# Shaping a minibinder against a DUF4252 protein

The surface covered by this binder ran along a helix of the target, through the loop that follows it and onto a short strand. The target was a DUF4252 domain-containing protein from Cytophagaceae, and the binder was a 63-residue minibinder with three helices. All structures and binding outcomes described here were computed, not measured.

Target sequence: MKKSLLFTCLASSILSLHSCDFSKRIDTTAAVKEMKNRQVKRILPQDITNKADTWGQEIQAIIENPTNKLSLDSISKQFQISIQSGKAISLKQRNKDQKIQEVLAALDYSQSIKQEVPPSIQKNTAGDSLYYIFINKKQDVILLGFSKSQIVMNIDKPLIK

Starting binder: SARRRRRRREERRAFRAAQALARFFRDGGSKGAIRRFREFARSNPNAPEVFRKALRELERALS

Here is the predicted structure of the unmutated complex.
């Protein structure tokens, strides 16, 4: 008949091994976790959309500046963002996300009734991407795509400079 | 009739467009986007009544 003392010793050994591994990972993981926790605790959903709106307006100002010599591809590379440009119907065919498709269809409709829709932001269905969407003077729709993580990591930084 | 069916399709398209635009500005959620939406919802003199009504109702819901 084996006593419960044997199981107690085995349990203690398991805890000791776990504690040692835990201590090593805490030094590195704790530093990373603290940085993330501080950012998450101070960053509200509206802060993310405000930042996307600010960045979008700044990039739109560059694109629409008459003295601008940068192509859309150069701007996309420089700021590490996605840029799509075209007629709303064409862009609808290139985007598979239902929320993006619905906005593009609505922009197409609004153009057909000559209503100027101001810029705004549409999150994709998964919520991990934000699109600043505006219509230029040629009536092309421009989609500036930001990842949520990109915005969070740079929440306190200006886009330009 | 064909005319009545076309009118109903146009009204459904207008209503769906207004709903999508309200979400477009609601999901934007920024102070700037909300201000731009209120101005847009109020200033649609050439838009169909279905579209204007839907935008105003959704704008009130965002308040």
């Amino acid at each position: 008949m084996k006593k419960s003392l044997l199981f107690t010793c085995l349990a203690s050994s398991i805890l000791s091994l776990h504690s040692c591994d835990f201590s090593k990972r805490i030094d590195t993981t704790a530093a990373v976790k603290e940085m993330k926790n501080r950012q998450v605790k101070r960053i509200l959903p509206q802060d993310i959309t405000n930042k996307a709106d600010t960045w979008g307006q700044e990039i739109q100002a560059i694109i629409e500046n008459p003295t601008n010599k940068l192509s859309l591809d150069s701007i996309s590379k420089q700021f590490q963002i996605s840029i799509q440009s075209g007629k709303a119907i064409s862009l609808k065919q290139r985007n598979k996300d239902q929320k993006i498709q619905e906005v593009l269809a609505a922009l197409d409709y609004s153009q057909s009734i000559k209503q100027e829709v101001p810029p705004s932001i549409q999150k994709n269905t998964a919520g991990d991407s934000l699109y600043y969407i505006f219509i230029n003077k040629k009536q092309d729709v421009i989609l500036l795509g930001f990842s949520k993580s990109q915005i969070v990591m740079n929440i306190d930084k200006p886009l330009i400079k | 009739s064909a005319r009545r069916r076309r009118r109903r399709r146009e009204e459904r398209r207008a209503f769906r467009a207004a709903q999508a635009l309200a979400r477009f500005f609601r999901d934007g959620g920024s102070k700037g986007a909300i201000r731009r939406f209120r101005e847009f919802a109020r200033s649609n003199p050439n838009a169909p009544e279905v579209f204007r009504k839907a935008l105003r109702e959704l704008e009130r819901a965002l308040s």

The binder's first helix lay across target E102, A106 and Y109 and reached the strand at S120 to Q122. Its second helix covered the target's loop from Q115 to P119, and its third touched target Y109 and I113. Each mutant was made from the best design so far and compared with it.

## Around the target's strand

F24W was predicted to be neutral. In the binder's first helix, F24 rested against target V103, V117, I133 and the strand from S120 to Q122. The larger tryptophan kept those partners, reached target L107 and hydrogen-bonded to the backbone of I121, replacing a backbone bond to S120. Nearby, binder A20, L21 and D27 lost contacts, which may have offset the gain. The starting design stayed in place.

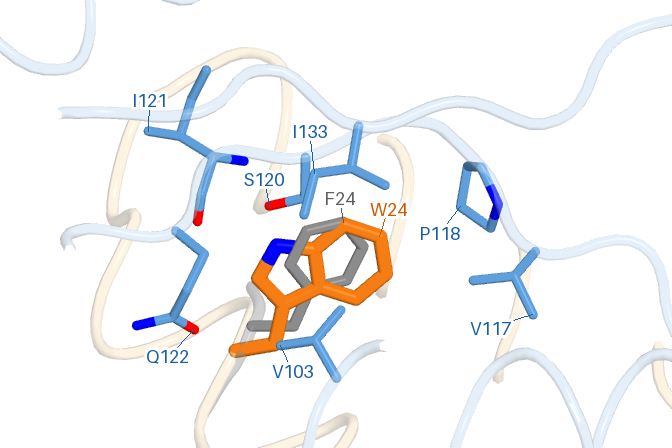
F24W near target V103, V117, I121 and I133, with the old side chain in gray, the new one in orange and target residues in blue. The close-ups each come from a single predicted structure, whose polar contacts are dashed; some don't hold up in repeat predictions, and the text doesn't count them.

G28L underperformed in silico. At the end of the first helix, glycine had used its backbone to hydrogen-bond with target T49 and the backbone of I121. Leucine leaned on target Q122 and K123 instead, and binder D27 lost its bond to Q122. Having no side chain, glycine probably allowed a closer approach than leucine could.

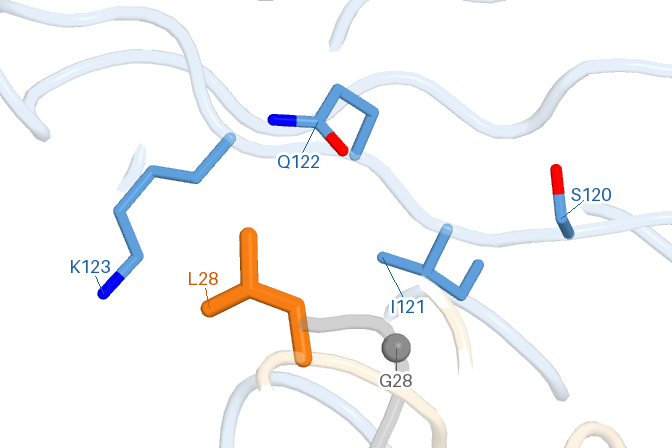
G28L beside target S120, I121, Q122 and K123.

With R36L, predicted affinity was about the same, and the change was not kept. From the second helix, arginine had formed a salt bridge with target D53, lain against P118 and P119, and bonded to the P119 backbone. Leucine only grazed P118, and binder G28 lost its backbone bonds, while binder R23 gained a bond to target Q122. The arginine's contacts apparently mattered less than their appearance suggested.

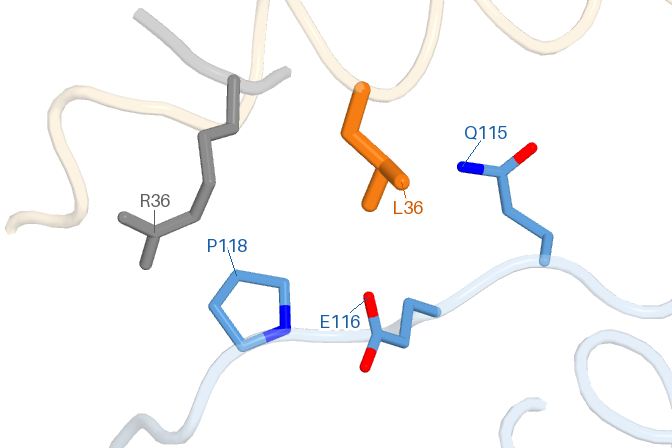
R36L near target Q115, E116 and P118, with the old binder laid onto the new pose.

## Along the binder's first helix

R13Y+P48V was predicted to be strongly deleterious. Binder R13, in the first helix, had paired with target D108 and rested on Y109, while P48, in the loop before the third helix, lightly touched target Y109 and I113. The mutant could not be placed reliably on the target. Losing the charge pair or the proline's rigidity could have been responsible, but the changes were not separated.

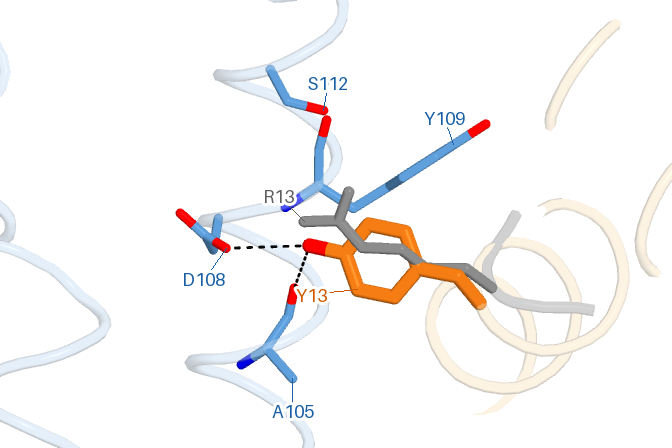
R13Y with target A105, D108, Y109 and S112.

D27E outperformed the starting design in silico and became the best design so far. Aspartate, near the end of the first helix, had only hydrogen-bonded to target Q122. Glutamate kept that bond, formed a salt bridge with target K99 and lay against K123. Binder R23 also gained contacts with target K99 and Q122. The extra methylene plausibly brought the same negative charge within reach of the lysines.

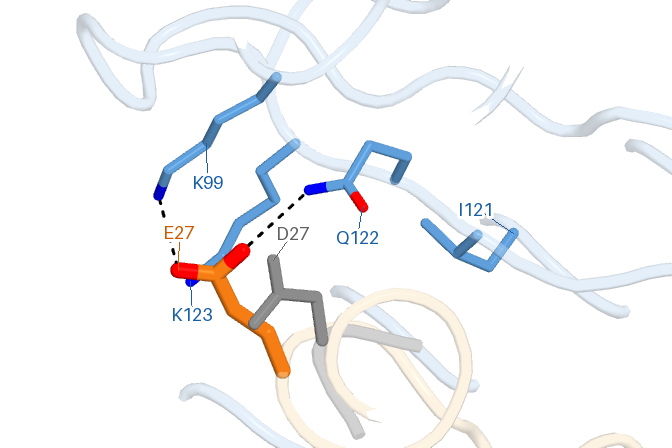
D27E with target K99, I121, Q122 and K123.

## The aromatic contacts and the second helix

F51Y left predicted affinity essentially unchanged and was not carried forward. In the third helix, F51 sat against target Y109 and I113. Tyrosine preserved this packing, reached target Q115 and added a hydrogen bond to S110. However, binder R13 lost its salt bridge to target D108, and binder R23 let go of target K99, so gains and losses may have cancelled.

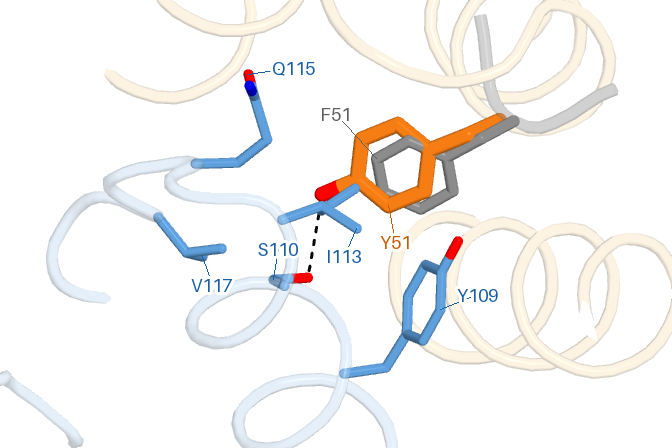
F51Y among target Y109, S110, I113, Q115 and V117.

R35A was also predicted to be neutral, and arginine stayed. Neither side chain made a lasting contact with the target from this second-helix position, which fits the lack of an effect.

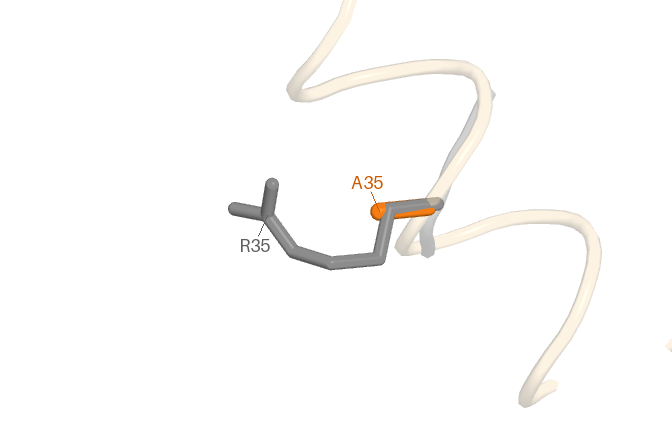
R35A, with no target residue close enough to be drawn.

For A14R+R36M, predicted affinity was far lower. Binder A14 had rested on target Y109, and binder R36 had engaged target D53, P118 and P119. No dependable arrangement of the mutant complex emerged. Since leucine had been tolerated at position 36, a bulky arginine crowding target Y109 was the likelier cause, although the pair could not establish that.

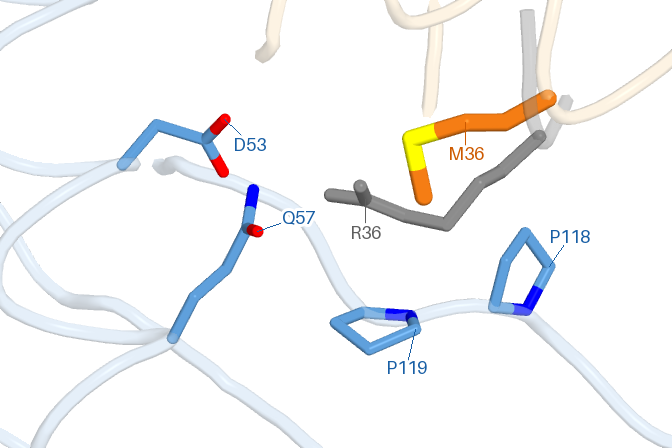
R36M with target D53, Q57, P118 and P119.

F24W+A47S was predicted to be beneficial, and both changes were carried forward with D27E. Tryptophan again reached target L107 and bonded to the I121 backbone. In the loop before the third helix, serine settled against target Q115, where alanine had only brushed I113 and Q115. Binder R23 lost its contacts with target K99. F24W alone had been neutral, but that was before D27E, so the gain could have come from the serine or from a combination of changes.

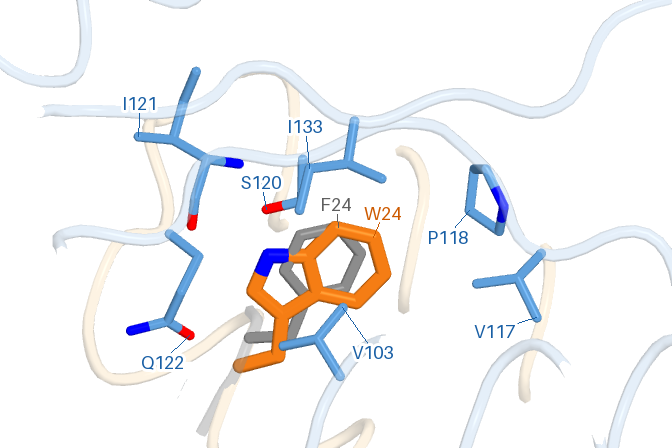
F24W with target V103, V117, S120, I121, Q122 and I133.

F40L gave higher predicted affinity and joined the best design so far. The second-helix phenylalanine had spread along the target's loop from Q115 to P118. Leucine touched E116 and bonded to Q115 through its own backbone. Elsewhere, binder G28 and G29 gained backbone bonds to target S120, and binder N44 bonded to the backbone of target I113, while contacts with target N50 and D53 were lost. A smaller hydrophobic side chain may have let the binder sit more snugly against the loop and strand.

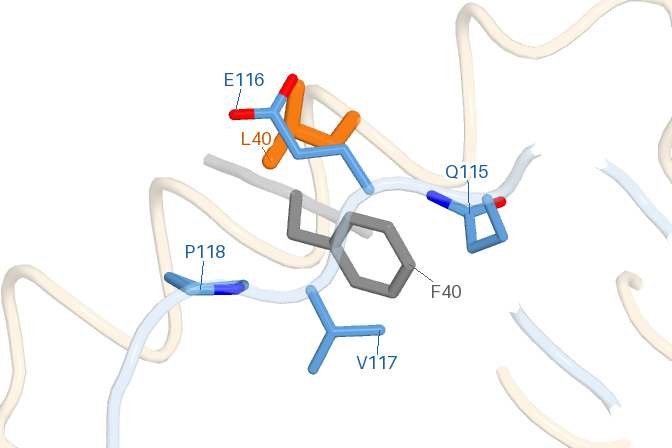
F40L beside target Q115, E116, V117 and P118.

## The patch around target Y109

A14I underperformed by a wide margin in silico. Like alanine, isoleucine lay against target Y109, and binder E10 even gained contacts with that tyrosine. Farther away, binder G28 and G29 lost their bonds to target S120, and binder F37 left target V117. Extra bulk here may have levered the binder away at other points, an inference that also fits the earlier mutant containing A14R.

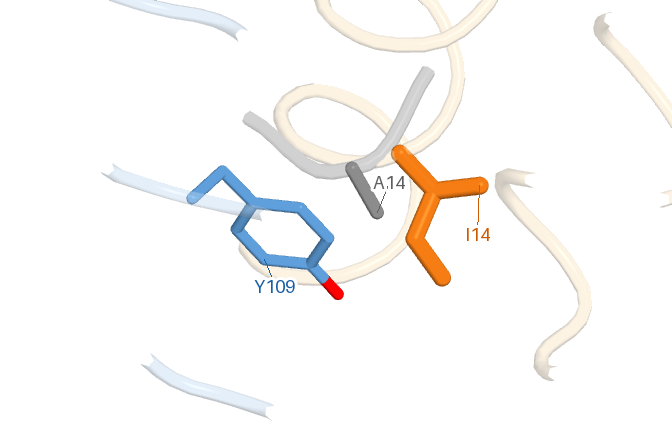
A14I next to target Y109.

F51Y, now made in the design carrying F24W+D27E+F40L+A47S, was predicted to be deleterious. Both rings contacted target Y109, I113 and Q115, and tyrosine again bonded to S110, while binder R36 lost its contact with target P118. The added hydrogen bond helped in neither setting, perhaps because it did not repay the cost of taking a hydroxyl out of water. The contacts did not clearly explain why the outcomes differed.

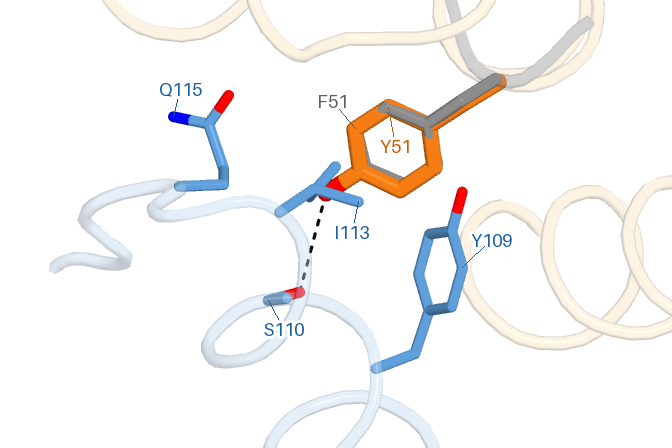
F51Y with target Y109, S110, I113 and Q115.

## The helix ends and connecting loops

G28L, repeated in the same best design so far, gave far lower predicted affinity. Glycine's backbone had been bonded to target S120, whereas the leucine mutant had no trustworthy placement. Both results at this position suggested that there was little room for a large side chain beside the target's strand.

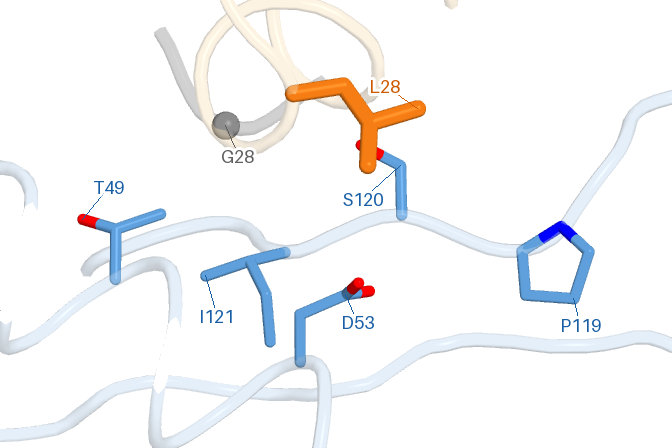
G28L near target T49, D53, P119, S120 and I121, with the mutant laid onto the earlier design's pose.

R42E outperformed the best design so far in silico and was kept. Neither residue at this second-helix position touched the target consistently. Binder L40 gained contact with target P118, but the binder lost the F25 contact with target V117, the E27 salt bridge to target K99 and the G28 bond to target S120. These shifts did not explain the gain. One possibility is that glutamate eased charge repulsion in a very arginine-rich binder.

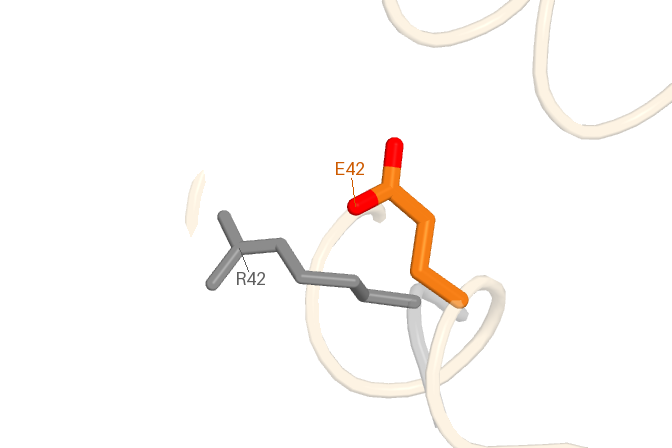
R42E, with no target residue near enough to be shown.

N46I was predicted to be strongly deleterious. In the loop before the third helix, asparagine had rested on target I113. Isoleucine met K114 instead, and the binder shifted on the target. Binder W24, F25 and E27 picked up contacts, but E27 left target K123 and binder N44 no longer lay against target Q115. Asparagine can adopt turn geometries that branched isoleucine resists, so the loop may have been distorted.

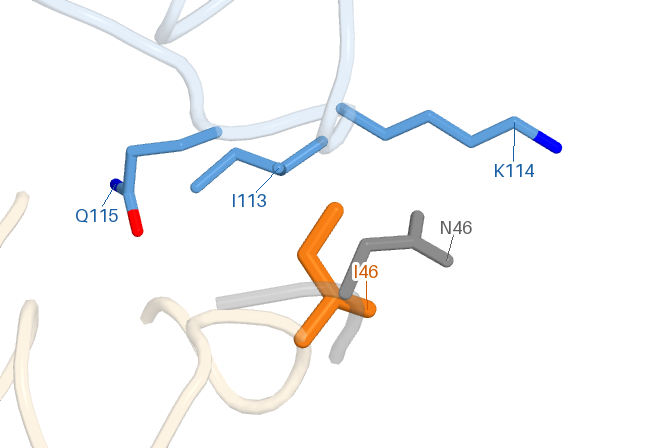
N46I near target I113, K114 and Q115, with the old binder laid onto the new pose.

## The middle of the interface

Predicted affinity was much lower with F37K. From the second helix, phenylalanine had covered target Q115, V117 and P118, of which lysine retained only P118. Binder E27 and P48 also lost contacts, despite gains at W24 and F25. A flexible, charged side chain was probably a poor substitute for a ring on this largely nonpolar patch.

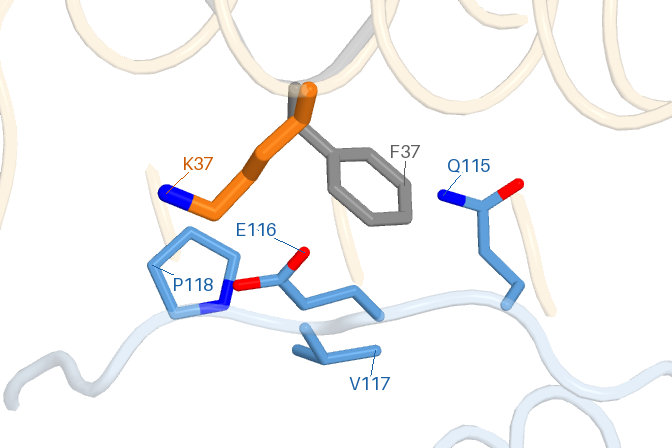
F37K beside target Q115, E116, V117 and P118.

L21A underperformed in silico. Leucine in the first helix had packed against target A106, which alanine scarcely reached. Contacts elsewhere were both gained and lost, including a restored salt bridge between binder E27 and target K99. Setting one alanine opposite another likely left a gap that leucine had filled.

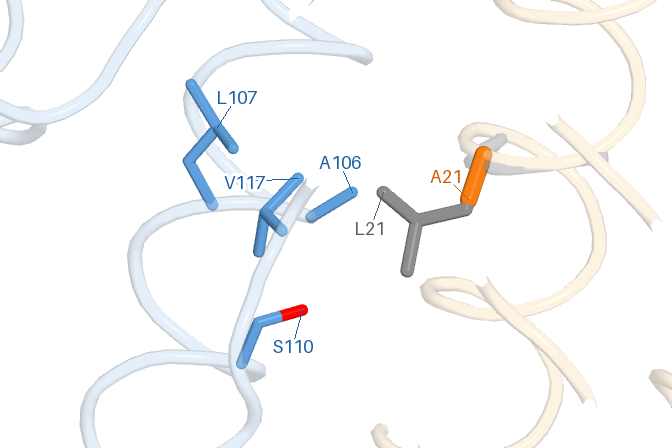
L21A with target A106, L107, S110 and V117.

## The whole interface

The best design overall carried F24W+D27E+F40L+R42E+A47S. Its predicted affinity was far higher than that of the starting binder, and its interface was modelled with confidence.

Final binder: SARRRRRRREERRAFRAAQALARWFREGGSKGAIRRFRELAESNPNSPEVFRKALRELERALS

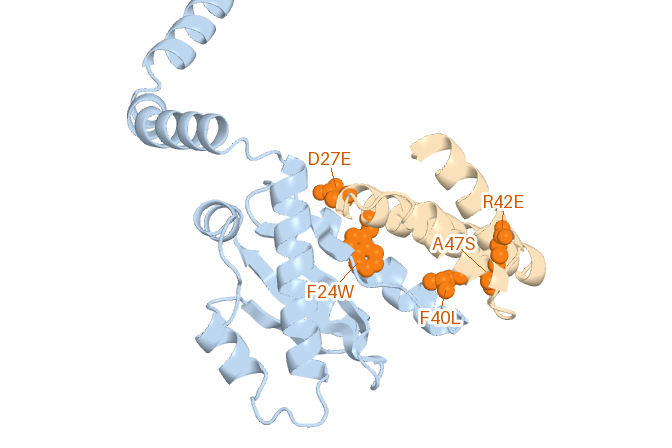
The final complex, with the target in pale blue, the binder in pale orange and the side chains that differ from the start as orange spheres.

## What this target wants from a binder

Along the target's helix, the predictions favored nonpolar side chains matched to the available space: small A14 against target Y109, longer L21 against target A106, and F51, without a hydroxyl, against target Y109 and I113. Binder R13 paired with target D108, and binder A17 and A20 also lay on this helix, although their individual contributions were not tested.

Near the strand, the favored design placed an aromatic residue at binder position 24 against target V103 and I133, with tryptophan showing a benefit only in combination with other changes. Glutamate was preferred to aspartate at position 27, and glycine to leucine at 28. Over the target's loop, the predictions favored aromatic F37, leucine at 40 and asparagine at 46, with S47 retained as part of a pair. Away from direct contact, they preferred glutamate to arginine at 42.

The predictions argued against bulk at binder positions 14 and 28, lysine at 37, isoleucine at 46 and a shortened side chain at 21. They also cautioned against judging a change by a single hydrogen bond or salt bridge, since such bonds were gained without a predicted benefit and lost without a predicted penalty.